Q: The target is a protein kinase domain-containing protein from Streptomyces, and the sequence may cover just one domain of it.

Target sequence: MSSARSDGRVLAARPGDPKRVGPYRIIGRLGSGGMGTVYAGLDDAGLRVAVKVVHSAQADDAEFRARFRREVQLSARVQGPCLIPLVAADVEAASPWLATAYAPGLTLDRHIATYGPLAGGTLYAFAAGTAQALAAIHAAGVVHRDVKPQNVILTAGGPGFWTSASPMPPTAHP

The starting design, a 76-residue minibinder: MSEEEIEKIYKKFESLLYQLIKAALEEDFEKFEKVAKELEDFVDKNKDHLKEETLEFYKIVLKYAKAYMEELKKSQ

Folding the sequences together gives this model.
Amino acid sequence: MSSARSDGRVLAARPGDPKRVGPYRIIGRLGSGGMGTVYAGLDDAGLRVAVKVVHSAQADDAEFRARFRREVQLSARVQGPCLIPLVAADVEAASPWLATAYAPGLTLDRHIATYGPLAGGTLYAFAAGTAQALAAIHAAGVVHRDVKPQNVILTAGGPGFWTSASPMPPTAHP
Amino acid sequence: MSEEEIEKIYKKFESLLYQLIKAALEEDFEKFEKVAKELEDFVDKNKDHLKEETLEFYKIVLKYAKAYMEELKKSQ
Repeated sequence: MSSARSDGRVLAARPGDPKRVGPYRIIGRLGSGGMGTVYAGLDDAGLRVAVKVVHSAQADDAEFRARFRREVQLSARVQGPCLIPLVAADVEAASPWLATAYAPGLTLDRHIATYGPLAGGTLYAFAAGTAQALAAIHAAGVVHRDVKPQNVILTAGGPGFWTSASPMPPTAHP
Repeated sequence: MSEEEIEKIYKKFESLLYQLIKAALEEDFEKFEKVAKELEDFVDKNKDHLKEETLEFYKIVLKYAKAYMEELKKSQ
């Protein structure tokens, strides 16, 4: 059987990528942005996680660290069936990081670009899951502020929303 | 505009979006029309303070919710 490369946006590791982050063994990249790199990792049981590691430039910035701590704390408070759960974090590490459950699938924007508009049962699941996610976020006293198609992943079990601090895949590059 | 004012805009936006989706899922035509109008008016007034990708998500959800409710009306 071929690897699940079509499911995950796991890209090849680059020189300088860590072999481990906290308890997780790094198996590749999921994306990179201005504040950090998101890796695909494995826990001790072999389960996949997404691990966001803050760039060293941001790690030395006290204002950024305070913001990252607050976002991790907020993410830890929000639980729900259509939210991608925070699994672990180390906001005090030299390179701060957080880990979430790995969610196989395409982001909403990529799904629409690839397969066209949502329809039928998939549309209903998306609507129900979005309502559940928003309700859970607001019940925790949190305002998301970053709801966008790139922050929603469509899985076989329905949509999954990342919080603003959680790892998210980058916008696709042509 | 202050960060606190922007946060209030996002809070209201997310609340209205939730209410829209909930009304559609409950098949409540009257509430859906009321919330859709309120949401559209709110977004029109405040779109300069919402991220472009958030506006993209709003447009997707509103389009799908309206199409769903129209199909439901026809099947009754």

Where does the binder sit?

A: The target's site combines a largely nonpolar surface, including L108, I112, L123, F126 and L134, with H138 and a more polar loop running from V143 to Q150. The binder meets it mainly through helices 1 and 3. Every effect reported here rests on a prediction model's assessment of the interface, so structures and outcomes alike are computed, not measured. Each round is compared with the parent, meaning the best design so far.

Q: Round 1 is L17A, in binder helix 1, where the leucine rests against target L134. Does this variant improve binding?

A: No, it is predicted to be a large regression. The model cannot place the binder reliably, so there are no new contacts to read. Alanine probably falls short of L134, leaving a gap in the nonpolar packing.

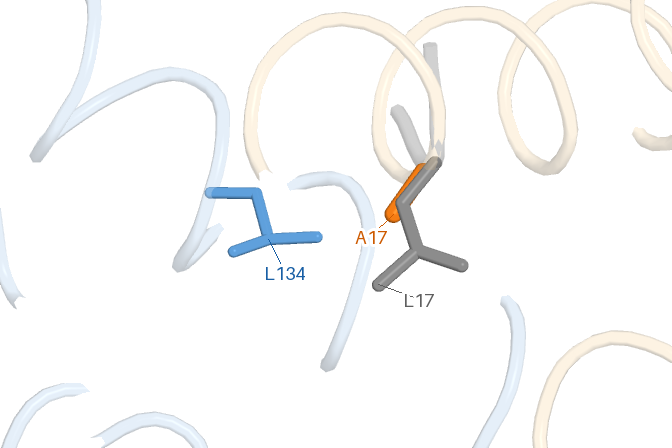
Binder replacement L17A beside target L134, with the old side chain gray, the new one orange and the target's residues blue. Dashes in these pictures mark polar contacts in a single prediction; a bond that most other predictions lack is treated as absent in the text.

Q: Round 2 pairs Y10W with K51Y. Binder Y10, in helix 1, lies against target R145. Binder K51, in a loop, hydrogen-bonds to the R145 backbone and forms a salt bridge with target D146. What's the verdict?

A: Unfavorable: much weaker predicted binding, with no trustworthy bound arrangement. Tyrosine cannot supply lysine's positive charge, and tryptophan adds bulk, but the pair does not reveal which matters more.

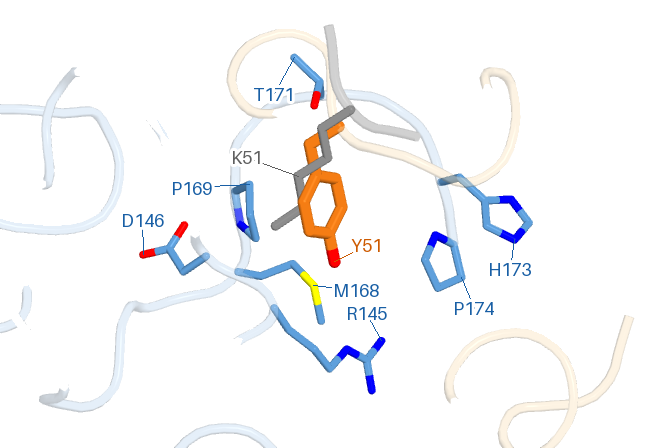
Binder replacement K51Y, with target R145, D146 and nearby residues including M168 and P169.

Q: Round 3 is E53D, shortening a helix 3 side chain that touches target K148. How does it affect affinity?

A: It has no discernible effect on predicted affinity, and the parent stays. Aspartate keeps both the negative charge and the contact with K148, so glutamate's extra length seems to add little.

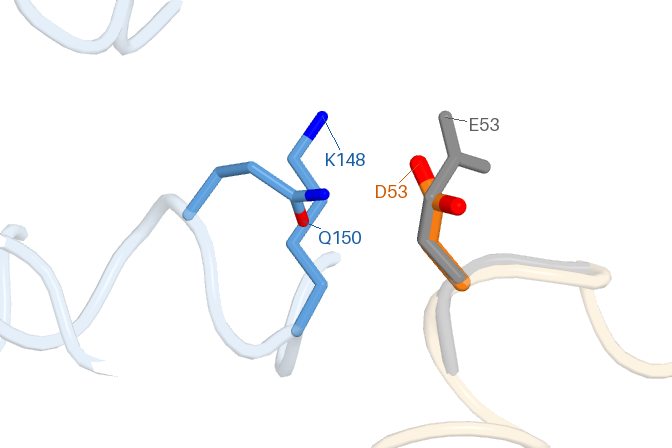
Binder replacement E53D near target K148 and Q150.

Q: Round 4 is I60V. This helix 3 isoleucine nestles against target L108, I112 and P149. Would valine be a step backward?

A: Yes, predicted binding worsens sharply, and the binder's placement becomes uncertain. Valine is just one carbon smaller, which suggests that this nonpolar patch needs the full reach of isoleucine.

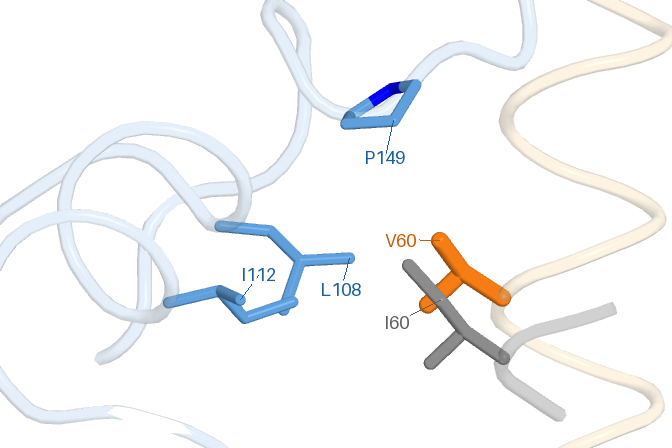
Binder replacement I60V among target L108, I112 and P149.

Q: Round 5 is E14H. From helix 1, the glutamate hydrogen-bonds to target H138 and the backbone of H144 and R145, and also leans on H144. Is histidine an improvement?

A: No, a predicted regression, without a dependable model of the complex. A rigid, mostly neutral ring probably cannot reproduce the hydrogen bonds of a flexible side chain ending in a carboxylate.

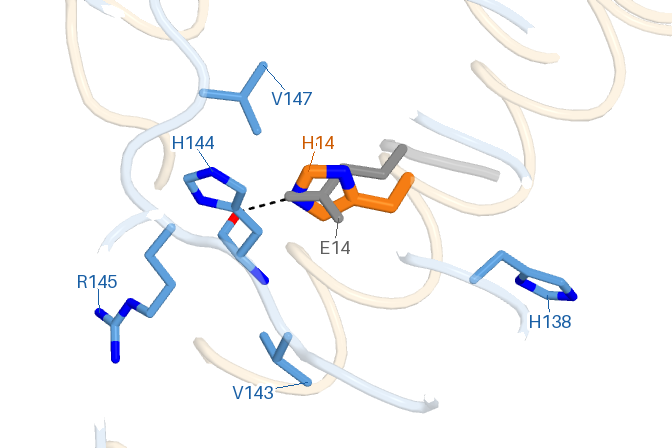
Binder replacement E14H with target H138, V143, H144, R145 and V147.

Q: Round 6 is Y18E, replacing a helix 1 ring that lies across target A131, L134 and A135. What's the binding verdict?

A: Favorable: stronger predicted binding, so Y18E joins the parent. The glutamate gives up A131, still touches L134 and A135, and gains a hydrogen bond to target H138. It may suit this boundary because its carbon stem covers nonpolar surface while its tip reaches a polar partner.

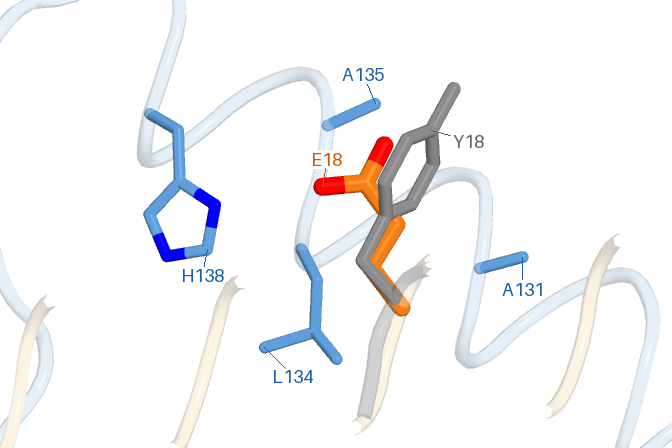
Binder replacement Y18E beside target A131, L134, A135 and H138.

Q: Round 7 is K51S, changing only the loop lysine that engages target D146 and the R145 backbone. What happens to affinity?

A: Predicted affinity decreases. Serine makes neither interaction and only grazes target A172. It is presumably too short to reach the backbone, and it has no charge to pair with D146.

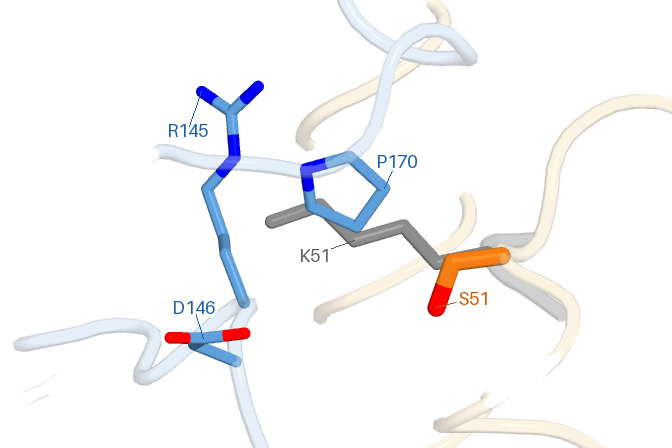
Binder replacement K51S with target R145, D146 and P170.

Q: Round 8 is E53G, removing the helix 3 side chain that rests on target K148. Is that a step backward?

A: No, a predicted step forward, and E53G is carried on alongside Y18E. Glycine only brushes target V147, K148 and P149, so the contacts do not explain the gain. Since aspartate makes no difference here, removing the side chain entirely may be what lets the target loop settle against the binder.

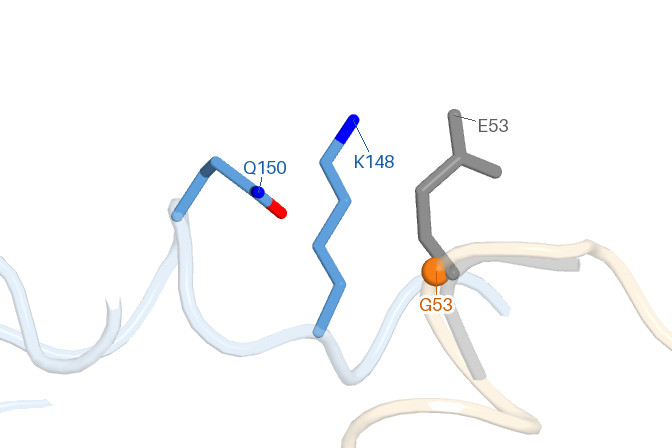
Binder replacement E53G near target K148 and Q150.

Q: Round 9 is Y64N. This helix 3 tyrosine sits against target P117, L118 and L123 and hydrogen-bonds to the L118 backbone. Does the variant bind better?

A: No, the prediction is a large regression. Asparagine retains only L123, although binder F57 picks up target V152. Tyrosine probably fits because its ring covers the nonpolar patch while carrying a hydroxyl out to the backbone.

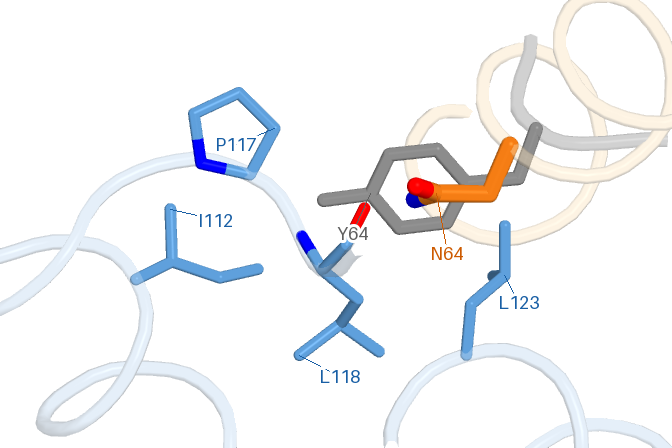
Binder replacement Y64N with target I112, P117, L118 and L123.

Q: Round 10 repeats K51S, now in the parent carrying E53G, where the lysine still holds target D146 and the R145 backbone. What's the verdict here?

A: Unfavorable: weaker binding is predicted again. Serine has no consistent contact with the target, and a salt bridge between binder E7 and target R145 also disappears. The same result in two parents strengthens the case for lysine.

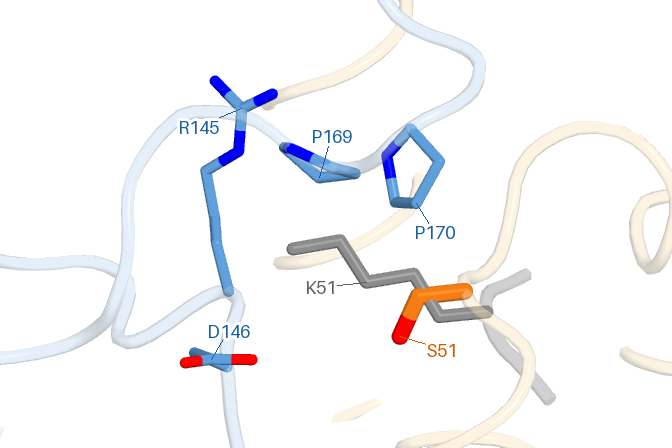
Binder replacement K51S with target R145, D146, P169 and P170.

Q: Round 11 combines E3S and F57I. Binder E3, in helix 1, forms a salt bridge with target R145 and touches H173. Binder F57, in helix 3, sits among target L108, F126, T130, V147, K148, P149 and F161. How does affinity respond?

A: Computed affinity drops steeply, and no reliable binding arrangement emerges. Isoleucine may underfill the pocket that holds the ring, but serine also removes a charge pairing, so neither replacement can take the blame alone.

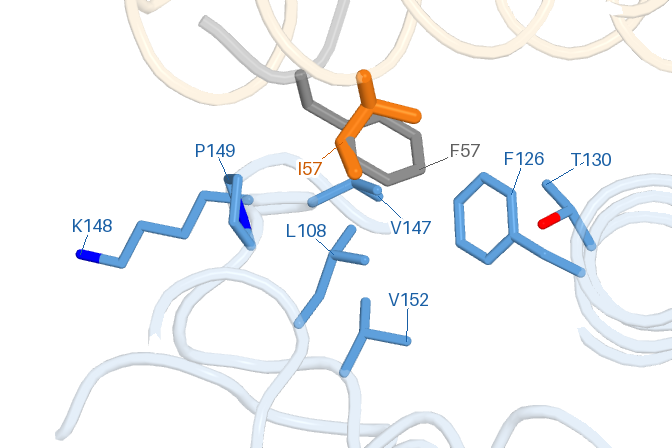
Binder replacement F57I amid target residues including L108, F126, T130 and V147.

Q: Round 12 is S15R, at a helix 1 serine that scarcely reaches target H138. Would it set the binder back?

A: No, the prediction is more like standing still, and serine stays. Arginine does lie against H138, but the cost of ordering a long, flexible side chain may cancel the benefit.

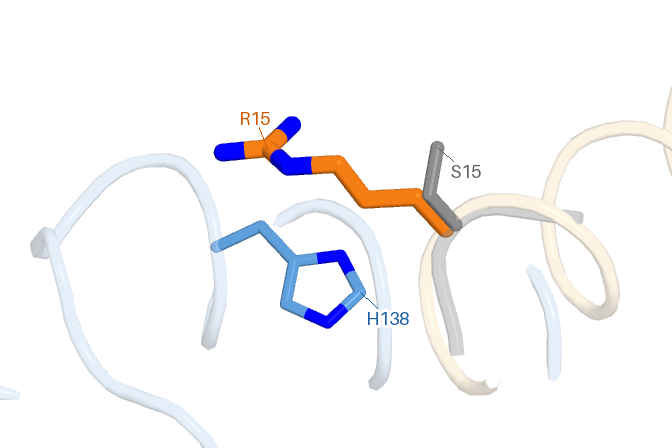
Binder replacement S15R beside target H138.

Q: Round 13 joins E7D with Y64D. Binder E7, in helix 1, touches target V143 and pairs with R145, while binder Y64 covers target P117, L118 and L123 and bonds to the L118 backbone. Is this an improvement?

A: No, a modelled regression. Binder D7 keeps the salt bridge but loses V143, and D64 retains only L123. Binder I6 gains a contact with R145. Losing the tyrosine is a plausible cause, given Y64N, though this decline is smaller and the replacements are not separated.

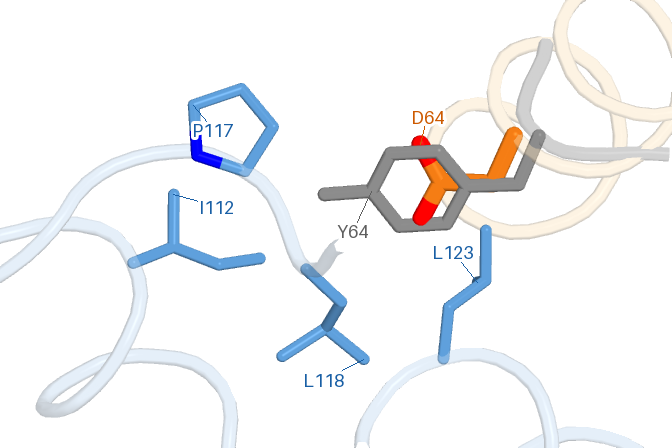
Binder replacement Y64D with target I112, P117, L118 and L123.

Q: Round 14 combines Y10W and F57Y, enlarging the binder's ring against target R145 and its ring in the pocket around target F126 and F161. What's the verdict on binding?

A: Unfavorable: it is predicted to be far weaker. Binder W10 still rests on R145. Y57 keeps most pocket contacts and hydrogen-bonds to target T130 but loses F161, while binder Y68 gains target Y124. The pocket may accommodate a hydroxyl poorly, although Y10W could also be responsible.

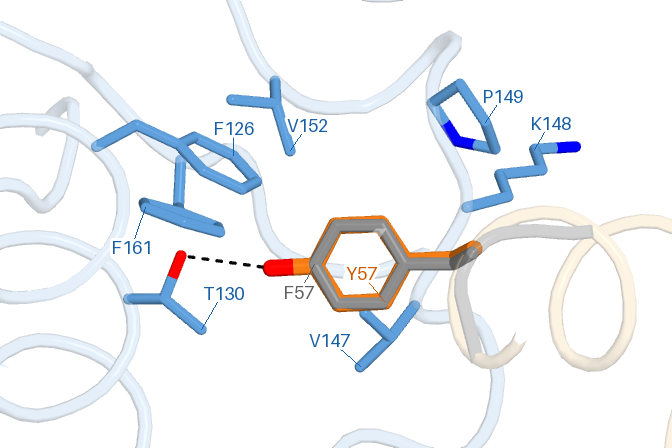
Binder replacement F57Y amid target residues including F126, T130, V147 and F161.

Q: Round 15 is E14Q. In this parent, the glutamate touches target V143 and H144 and hydrogen-bonds to H138 and the backbone of H144 and R145. What is the effect on affinity?

A: Predicted affinity decreases greatly. Glutamine keeps only the bond to the H144 backbone. Binder K51 also loses its bond to R145, while binder F57 gains target V152. Glutamine is nearly the same size but swaps an acceptor oxygen for a donor group and drops the charge. Together with E14H, this points to a need for the carboxylate itself.

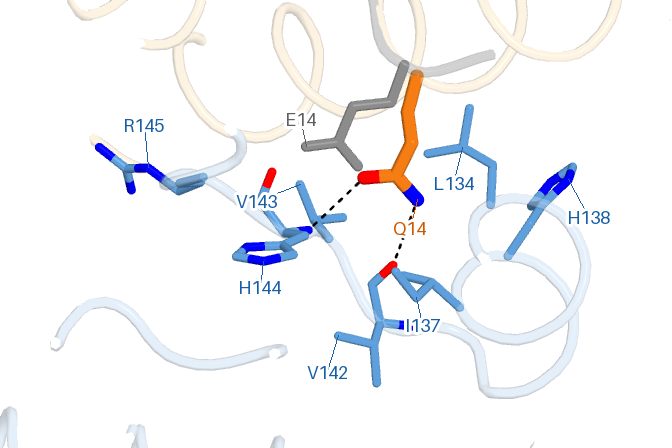
Binder replacement E14Q with target residues including H138, V143, H144 and R145.

Q: Round 16 is F57W alone, at the ring enclosed by target L108, F126, F161 and their neighbors. Would that be a step backward?

A: Yes, modelled binding worsens greatly. Tryptophan reaches target L134 but loses L108 and F126. Elsewhere, binder Y68 gains target Y124, and binder E7 loses its salt bridge. The larger ring probably cannot seat itself as phenylalanine does.

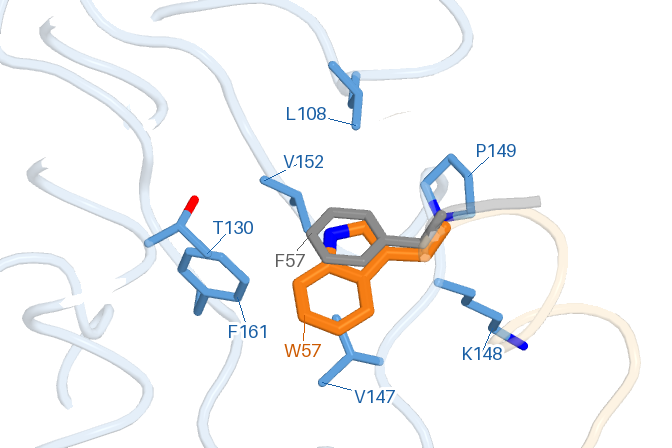
Binder replacement F57W amid target residues including L108, T130, P149 and F161.

Q: Round 17 pairs K11L with Y68D. Binder K11, in helix 1, leans on target V143, while Y68, in helix 3, has no lasting target contact. Does this variant improve binding?

A: Yes, an improvement is predicted, and both replacements are kept. Leucine touches target H138 as well as V143, and D68 still has no stable partner. Binder E14 gains target L134, while binder E7 loses its salt bridge with R145. Better nonpolar packing by leucine is a reasonable guess, but an indirect contribution from Y68D cannot be excluded.

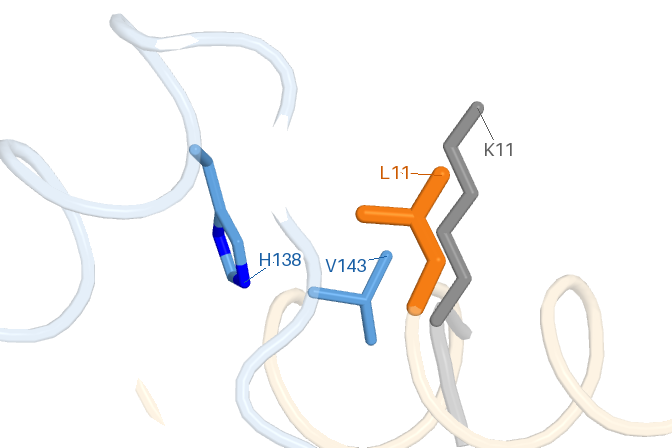
Binder replacement K11L beside target H138 and V143.

Q: Which design is best overall?

A: The one carrying K11L, Y18E, E53G and Y68D. It is predicted to bind far better than the starting design, and its interface is modelled with confidence.

Its sequence: MSEEEIEKIYLKFESLLEQLIKAALEEDFEKFEKVAKELEDFVDKNKDHLKEGTLEFYKIVLKYAKADMEELKKSQ

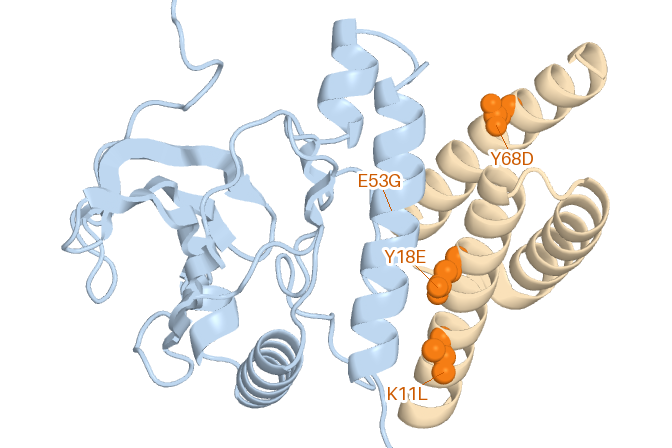
The whole final complex, with the target pale blue, the binder pale orange and the side chains that differ from the start as orange spheres.

Q: What does this target want from a binder?

A: The predictions favor closely fitted nonpolar side chains on binder helix 3: phenylalanine at 57 for the pocket around target F126 and F161, isoleucine at 60 against L108 and I112, and tyrosine at 64 for both packing and a backbone bond at L118. On helix 1, they favor leucine at 17 against target L134. Binder I21, L25 and V61 extend this surface, though no round tests them.

At the target's polar loop, the predictions favor binder E14 for its hydrogen bonds and binder K51 for its reach and positive charge. They also prefer glycine at binder position 53, leucine at 11 together with aspartate at 68, and glutamate at 18, although its bond to target H138 does not persist in the final model.

They argue against shrinking binder positions 17, 60 or 64, removing the charge at 14 or 51, and enlarging the ring at 57. Even replacements as conservative as I60V and E14Q carry a large predicted cost.